The target is the membrane-bound lysozyme inhibitor of c-type lysozyme from an unclassified Synechococcus.

Target sequence: MSYRCSGGEQLEATYYELRDRSLAFVRLRLPDGRQLTLPQIASASGARFSADRELTWWIKGNSGFLQQRDSEGEWRVTLKDCDSVV

Starting binder: NNSFVEIIAFGEDPRELLEDLRELFEVLERRLKSGGYDSEVIISQIRKVEQLMRELEEEMKRN

All structures and outcomes here are computed, with each verdict resting on a predicted interface rather than an experiment.

## Round 1: I8H+E12Q+V27N+K48H

The starting binder, the first template, has no reliable docked position, so its residues have no assignable contacts. Two mutations fall in its N-terminal loop, V27N in helix 1 and K48H in helix 2. The calculation disfavors the set. The variant also fails to dock convincingly, leaving no contacts to explain why.

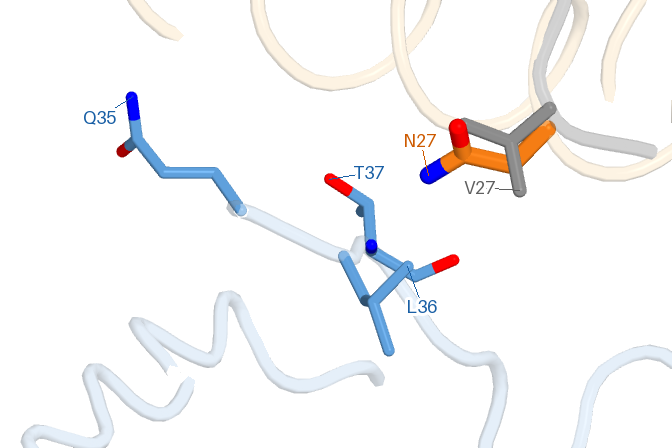
V27N near target Q35, L36 and T37, with the old binder overlaid on the new pose, the old side chain gray, the new one orange and target residues blue. Each close-up shows one of several predicted models, with close polar atoms joined by dashes; the text counts only contacts that most of the models share.

## Round 2: E6R+E23K

Two glutamates, in the loop and helix 1, become basic. The modelled interaction is essentially unchanged, and the binder's placement stays uncertain.

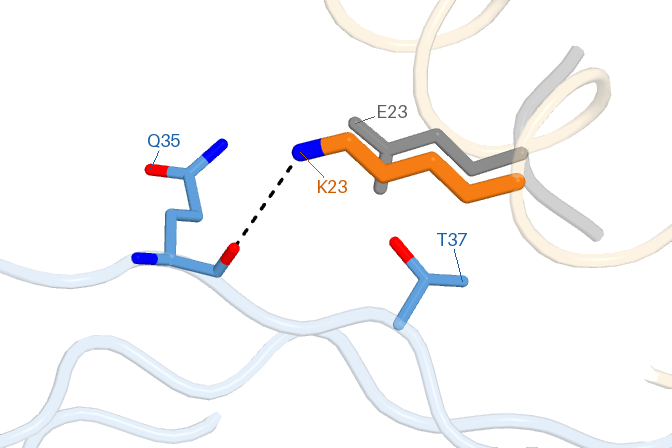
E23K near target Q35 and T37.

## Round 3: L17M+Q45N

A helix 1 leucine becomes a flexible methionine, and a helix 2 glutamine is shortened. The modelled interaction gets weaker, with no dependable pose to suggest a cause.

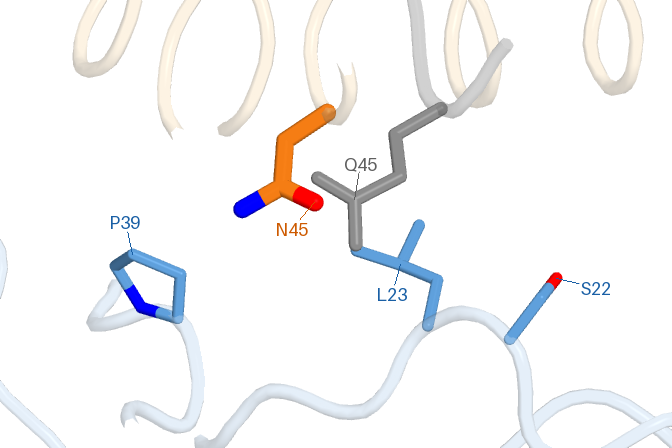
Q45N near target S22, L23 and P39.

## Round 4: V5D+I43R

Charges replace hydrophobic residues in the loop and helix 2. The calculation is indifferent, and docking remains unresolved.

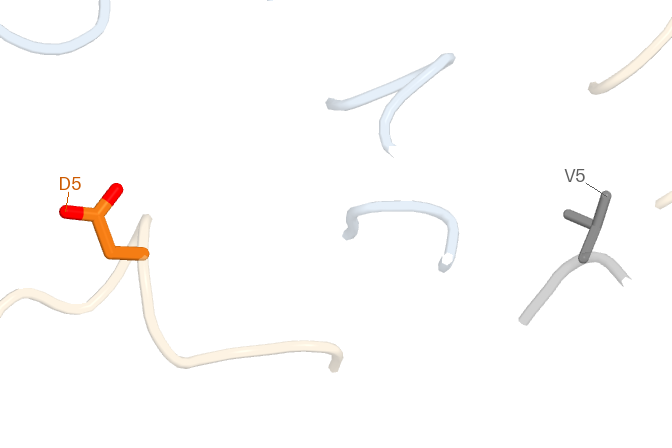
V5D, with the old binder overlaid on the new pose.

## Round 5: I7L+D20E+L21I+K48Y

Three conservative mutations in the loop and helix 1 accompany an aromatic replacement in helix 2. This combination is disfavored, again without a credible interface to interpret.

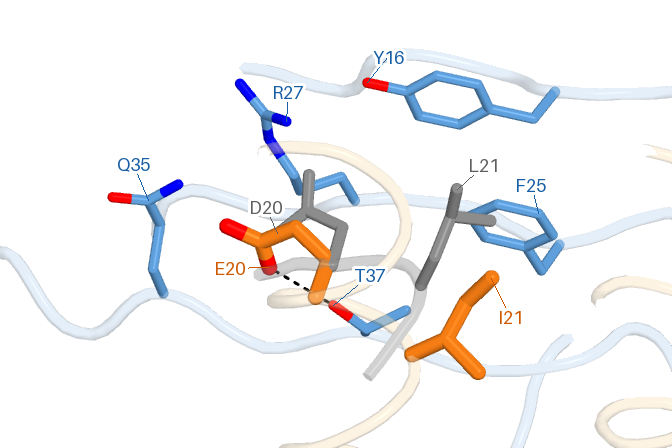
D20E+L21I near target Y16, F25, R27, Q35 and T37.

## Round 6: I7L+I8R+E23Q+L24V

Still on the starting binder, two loop isoleucines change, while helix 1 loses a charge and trades leucine for the smaller valine. The modelled interaction gets much stronger, and this variant becomes the template.

A defined pose now appears. Binder L7 rests against target Y16, V24 against target F25 and P39, and Q23 hydrogen-bonds to the backbone of target T37. Binder R8 has no consistent partner. Hydrophobic packing beside a neutral hydrogen bond plausibly seats the helix on the target's strands, although no single mutation can take the credit.

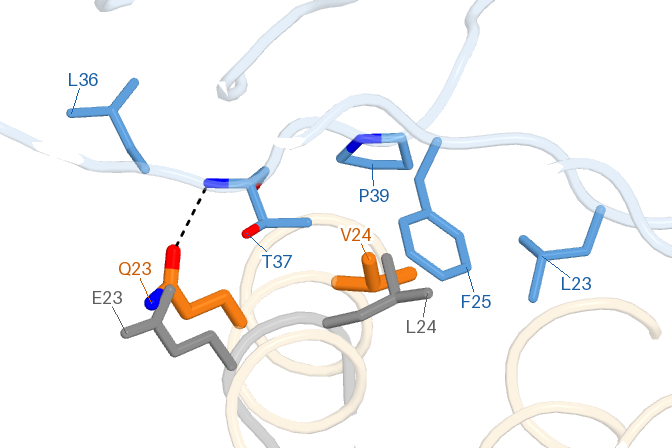
L24V+E23Q near target L23, F25, L36, T37 and P39.

## Round 7: N1Y+E12P+Y37V+K48D

In the template, N1 touches target R19, and E12 hydrogen-bonds to target Y16 and forms a salt bridge with target R27. Binder Y37, between the helices, lies against target I41, while K48 contacts target L18 and pairs with target D20. The calculation strongly disfavors the variant.

Binder Y1 only grazes target N62, P12 keeps the packing but neither polar bond, and V37 loses its contact. Binder D48 hydrogen-bonds to target S22 but places a negative charge beside target D20. Repulsion and lost salt bridges are likely contributors.

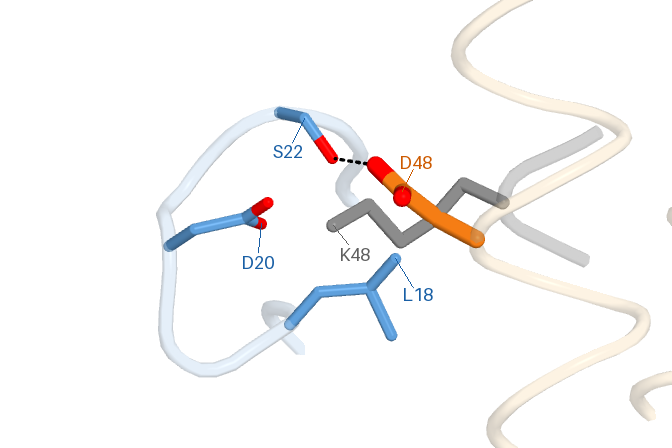
K48D near target L18, D20 and S22.

## Round 8: Q23Y+R31L+Y37L+V49Y

Binder Q23 bonds to target T37, and R31 to the backbone of target P39, Q40 and S50. Both R31 and Y37 contact target I41, while V49 brushes target L23. The modelled interaction becomes far weaker.

The defined pose disappears. Leucine cannot supply arginine's hydrogen bonds, a plausible cause, though the shortened residue 37 or either bulky new tyrosine could also be responsible.

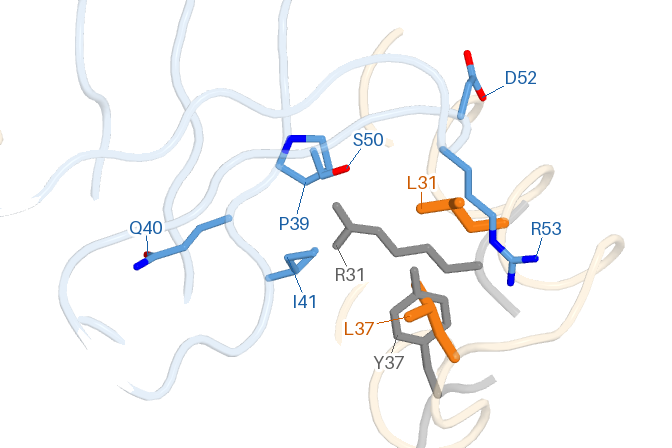
R31L+Y37L near target P39, Q40, I41, S50 and D52.

## Round 9: E16Q+L17V

In helix 1, E16 forms a salt bridge with target R27, and L17 lightly touches target F25 and R27. The outcome is about level, so the template stays.

Binder Q16 lies against target R27 and hydrogen-bonds to target Q35, while V17 has no lasting contact. The salt bridge seems dispensable, or the new bond compensates for it.

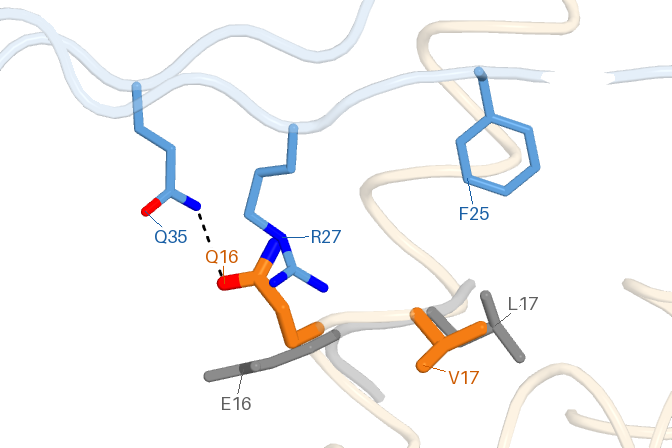
E16Q+L17V near target F25, R27 and Q35.

## Round 10: E6Q+A9P+E16L+V27I

Loop residues E6 and A9 have no regular partners. Binder E16 pairs with target R27, and V27 sits against target P39 and A51. The calculation favors the set, which is carried forward.

Binder I27 keeps both contacts and adds target L38, suggesting that its extra carbon fills a hydrophobic space. Binder P9 grazes target Y16, L16 grazes target R27, and Q6 remains free. Elsewhere, binder K48 gains a hydrogen bond to target S22. Fuller packing and a stiffer loop may outweigh the lost salt bridge.

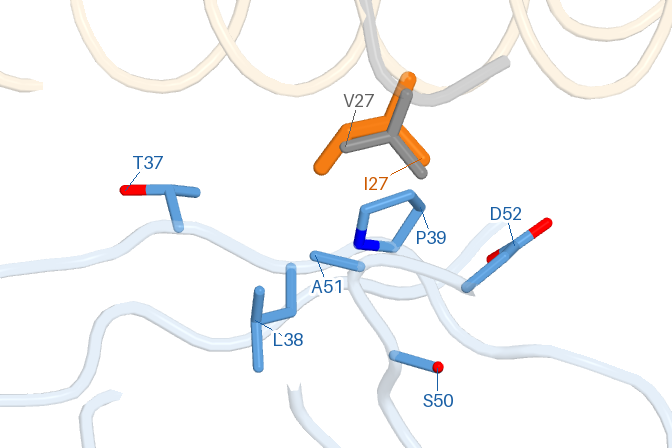
V27I near target L38, P39 and A51.

## Round 11: N1F+N2I+L7Y+K48E

Binder N1 and N2 now lack partners, and L7 lightly touches target Y16 and E17. Binder K48 engages target L18, D20 and S22. The modelled interaction weakens.

The pose shifts, with new packing by binder I2 on target I59, Y7 on target Y16, and F4 on target Y15, A24 and F49. Binder Y7 also forms a backbone hydrogen bond with target E17. However, E48 confronts target D20 with a like charge. As in round 7, repulsion there may outweigh any gains, though the shift complicates the comparison.

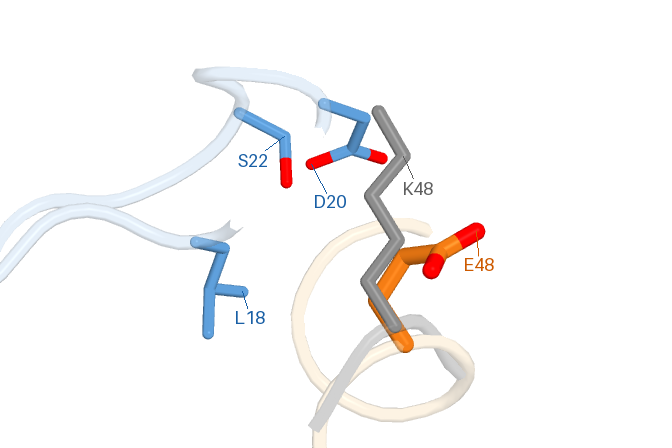
K48E near target L18, D20 and S22.

## Round 12: F4R+Q23K+L28I+Q45R

Binder F4 has no stable contact, Q23 bonds to target T37, and L28 rests on target P39. Binder Q45 hydrogen-bonds to the backbone of target S22 and touches target L23. The set is heavily disfavored.

No trustworthy pose remains. Replacing two backbone-bonding glutamines with long cations may unseat both helices. Round 8 also replaced Q23 and lost the pose, but neither round isolates that position.

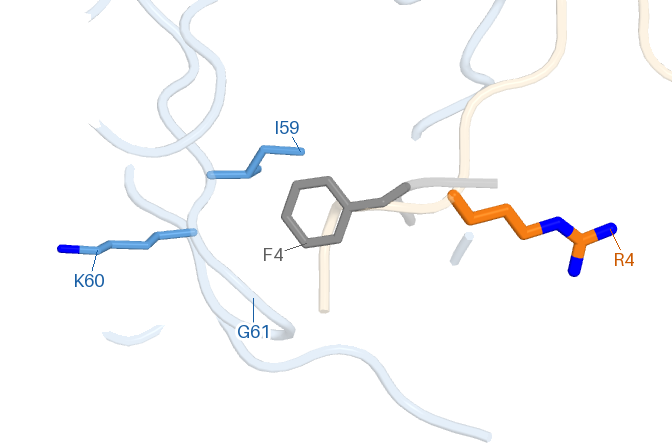
F4R near target I59, K60 and G61, with the variant overlaid on the template's pose.

## Round 13: S3L+G11P

Neither loop residue holds a steady contact with the target. The modelled interaction gets stronger, and the pair enters the template.

Binder L3 meets target L18, and P11 meets target Y16. Between them, binder L7 now reaches target L18, while Q6 and R8 form backbone hydrogen bonds with target R19 and E17, respectively. A hydrophobic anchor and a rigid proline probably help the loop lie along the target's strand.

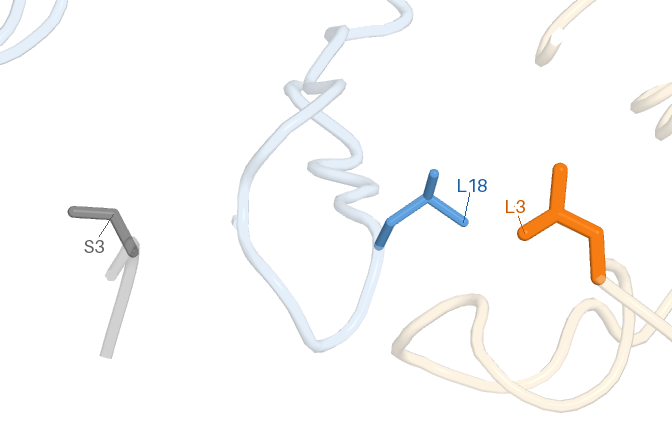
S3L near target L18, with the old binder overlaid on the new pose.

## Round 14: F10A+M60I

Binder F10, in the loop, and M60, late in helix 2, have no persistent target contacts. The calculation favors the change, giving a new template. Neither replacement engages the target, so contacts do not explain the gain.

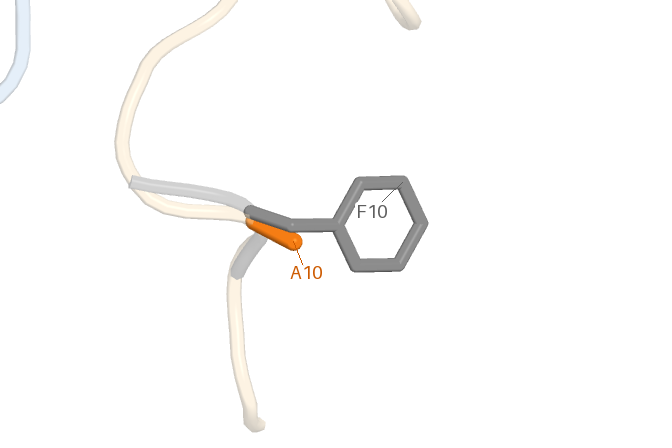
F10A in the binder's loop.

## Round 15: L3P+Q6M+E12S+D20S

Binder L3 rests on target L18, Q6 pairs its backbone with target R19, and E12 skims target Y16. The binder's D20 forms a salt bridge with target R27 and a hydrogen bond with target T37. The modelled interaction weakens sharply.

Binder P3 and M6 make only glancing contacts, and S12 makes no steady one. Both backbone bonds from round 13 vanish, as does the packing of binder P11. Binder S20 hydrogen-bonds to target R27 and T37 but lacks a charge. Loop detachment and the lost ion pair probably share the cost.

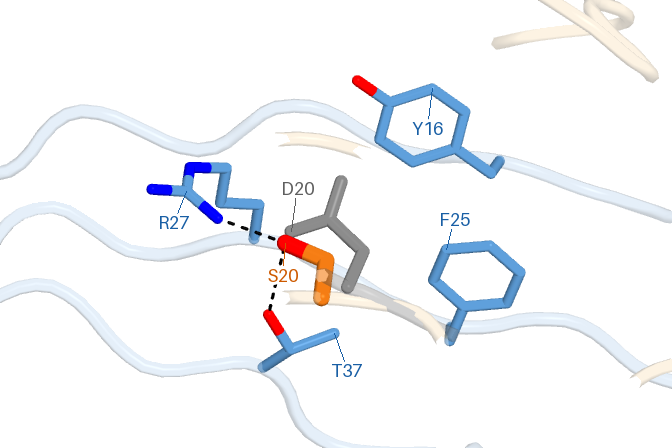
D20S near target Y16, F25, R27 and T37.

## Round 16: L16E+S44N+Q45E+K61A

Binder L16 lies against target R27, and Q45 contacts target S22 and L23. Helix 2 residues S44 and K61 have no partners. The calculation registers little difference, and the template is retained.

Binder E16 restores the salt bridge to target R27. Binder E45 keeps its packing but loses the bond to target S22, and P11 slips off target Y16. Gains and losses may cancel.

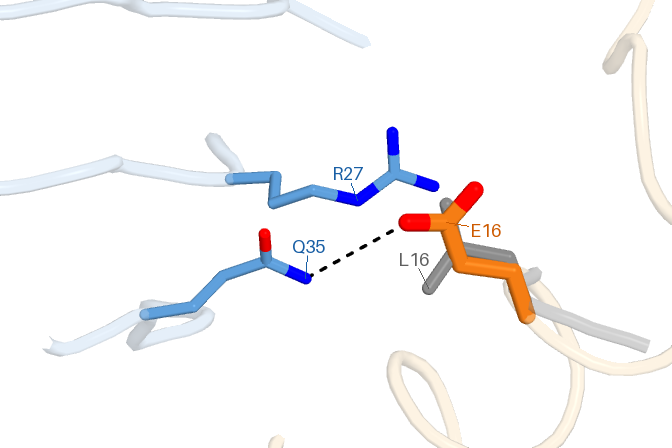
L16E near target R27 and Q35.

## What the predictions favor

The best design is the round 14 template, which combines the mutations of rounds 6, 10, 13 and 14. It has a confident modelled interface and is favored far above the start.

Final binder: NNLFVQLRPAPEDPRLLLEDLRQVFEILERRLKSGGYDSEVIISQIRKVEQLMRELEEEIKRN

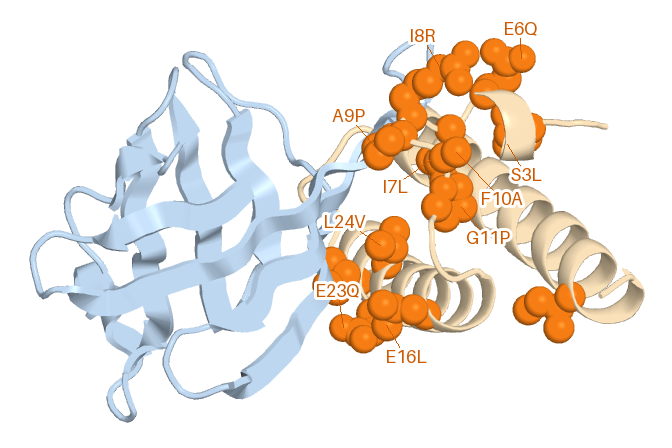
The final complex, with the target pale blue, the binder pale orange and side chains that differ from the start as orange spheres.

The predictions favor nonpolar coverage of the target's strands. Binder L3, L7, P9 and P11 cover target Y16 and L18, with backbone pairing at binder positions 6 and 8. In helix 1, aliphatic L17, L21, V24, I27 and L28 cover target F25, L38, P39 and A51.

Polar anchors surround this packing: an acid at binder position 20 for target R27, glutamine at 23 for the backbone of target T37, and lysine at 48 for target D20. Binder R31 bonds to the backbone of target P39, Q40 and S50 and pairs with target D52, while binder Y37 contacts target I41 and D52. Position 16 tolerates acidic, neutral polar and hydrophobic side chains.

Since the mutations came in groups, individual assignments remain inferences. The calculations argue against an acid at position 48, bulky or basic replacements for Q23, stripping the charge from binder D20 or R31, and changes that peel the loop off the target's strand.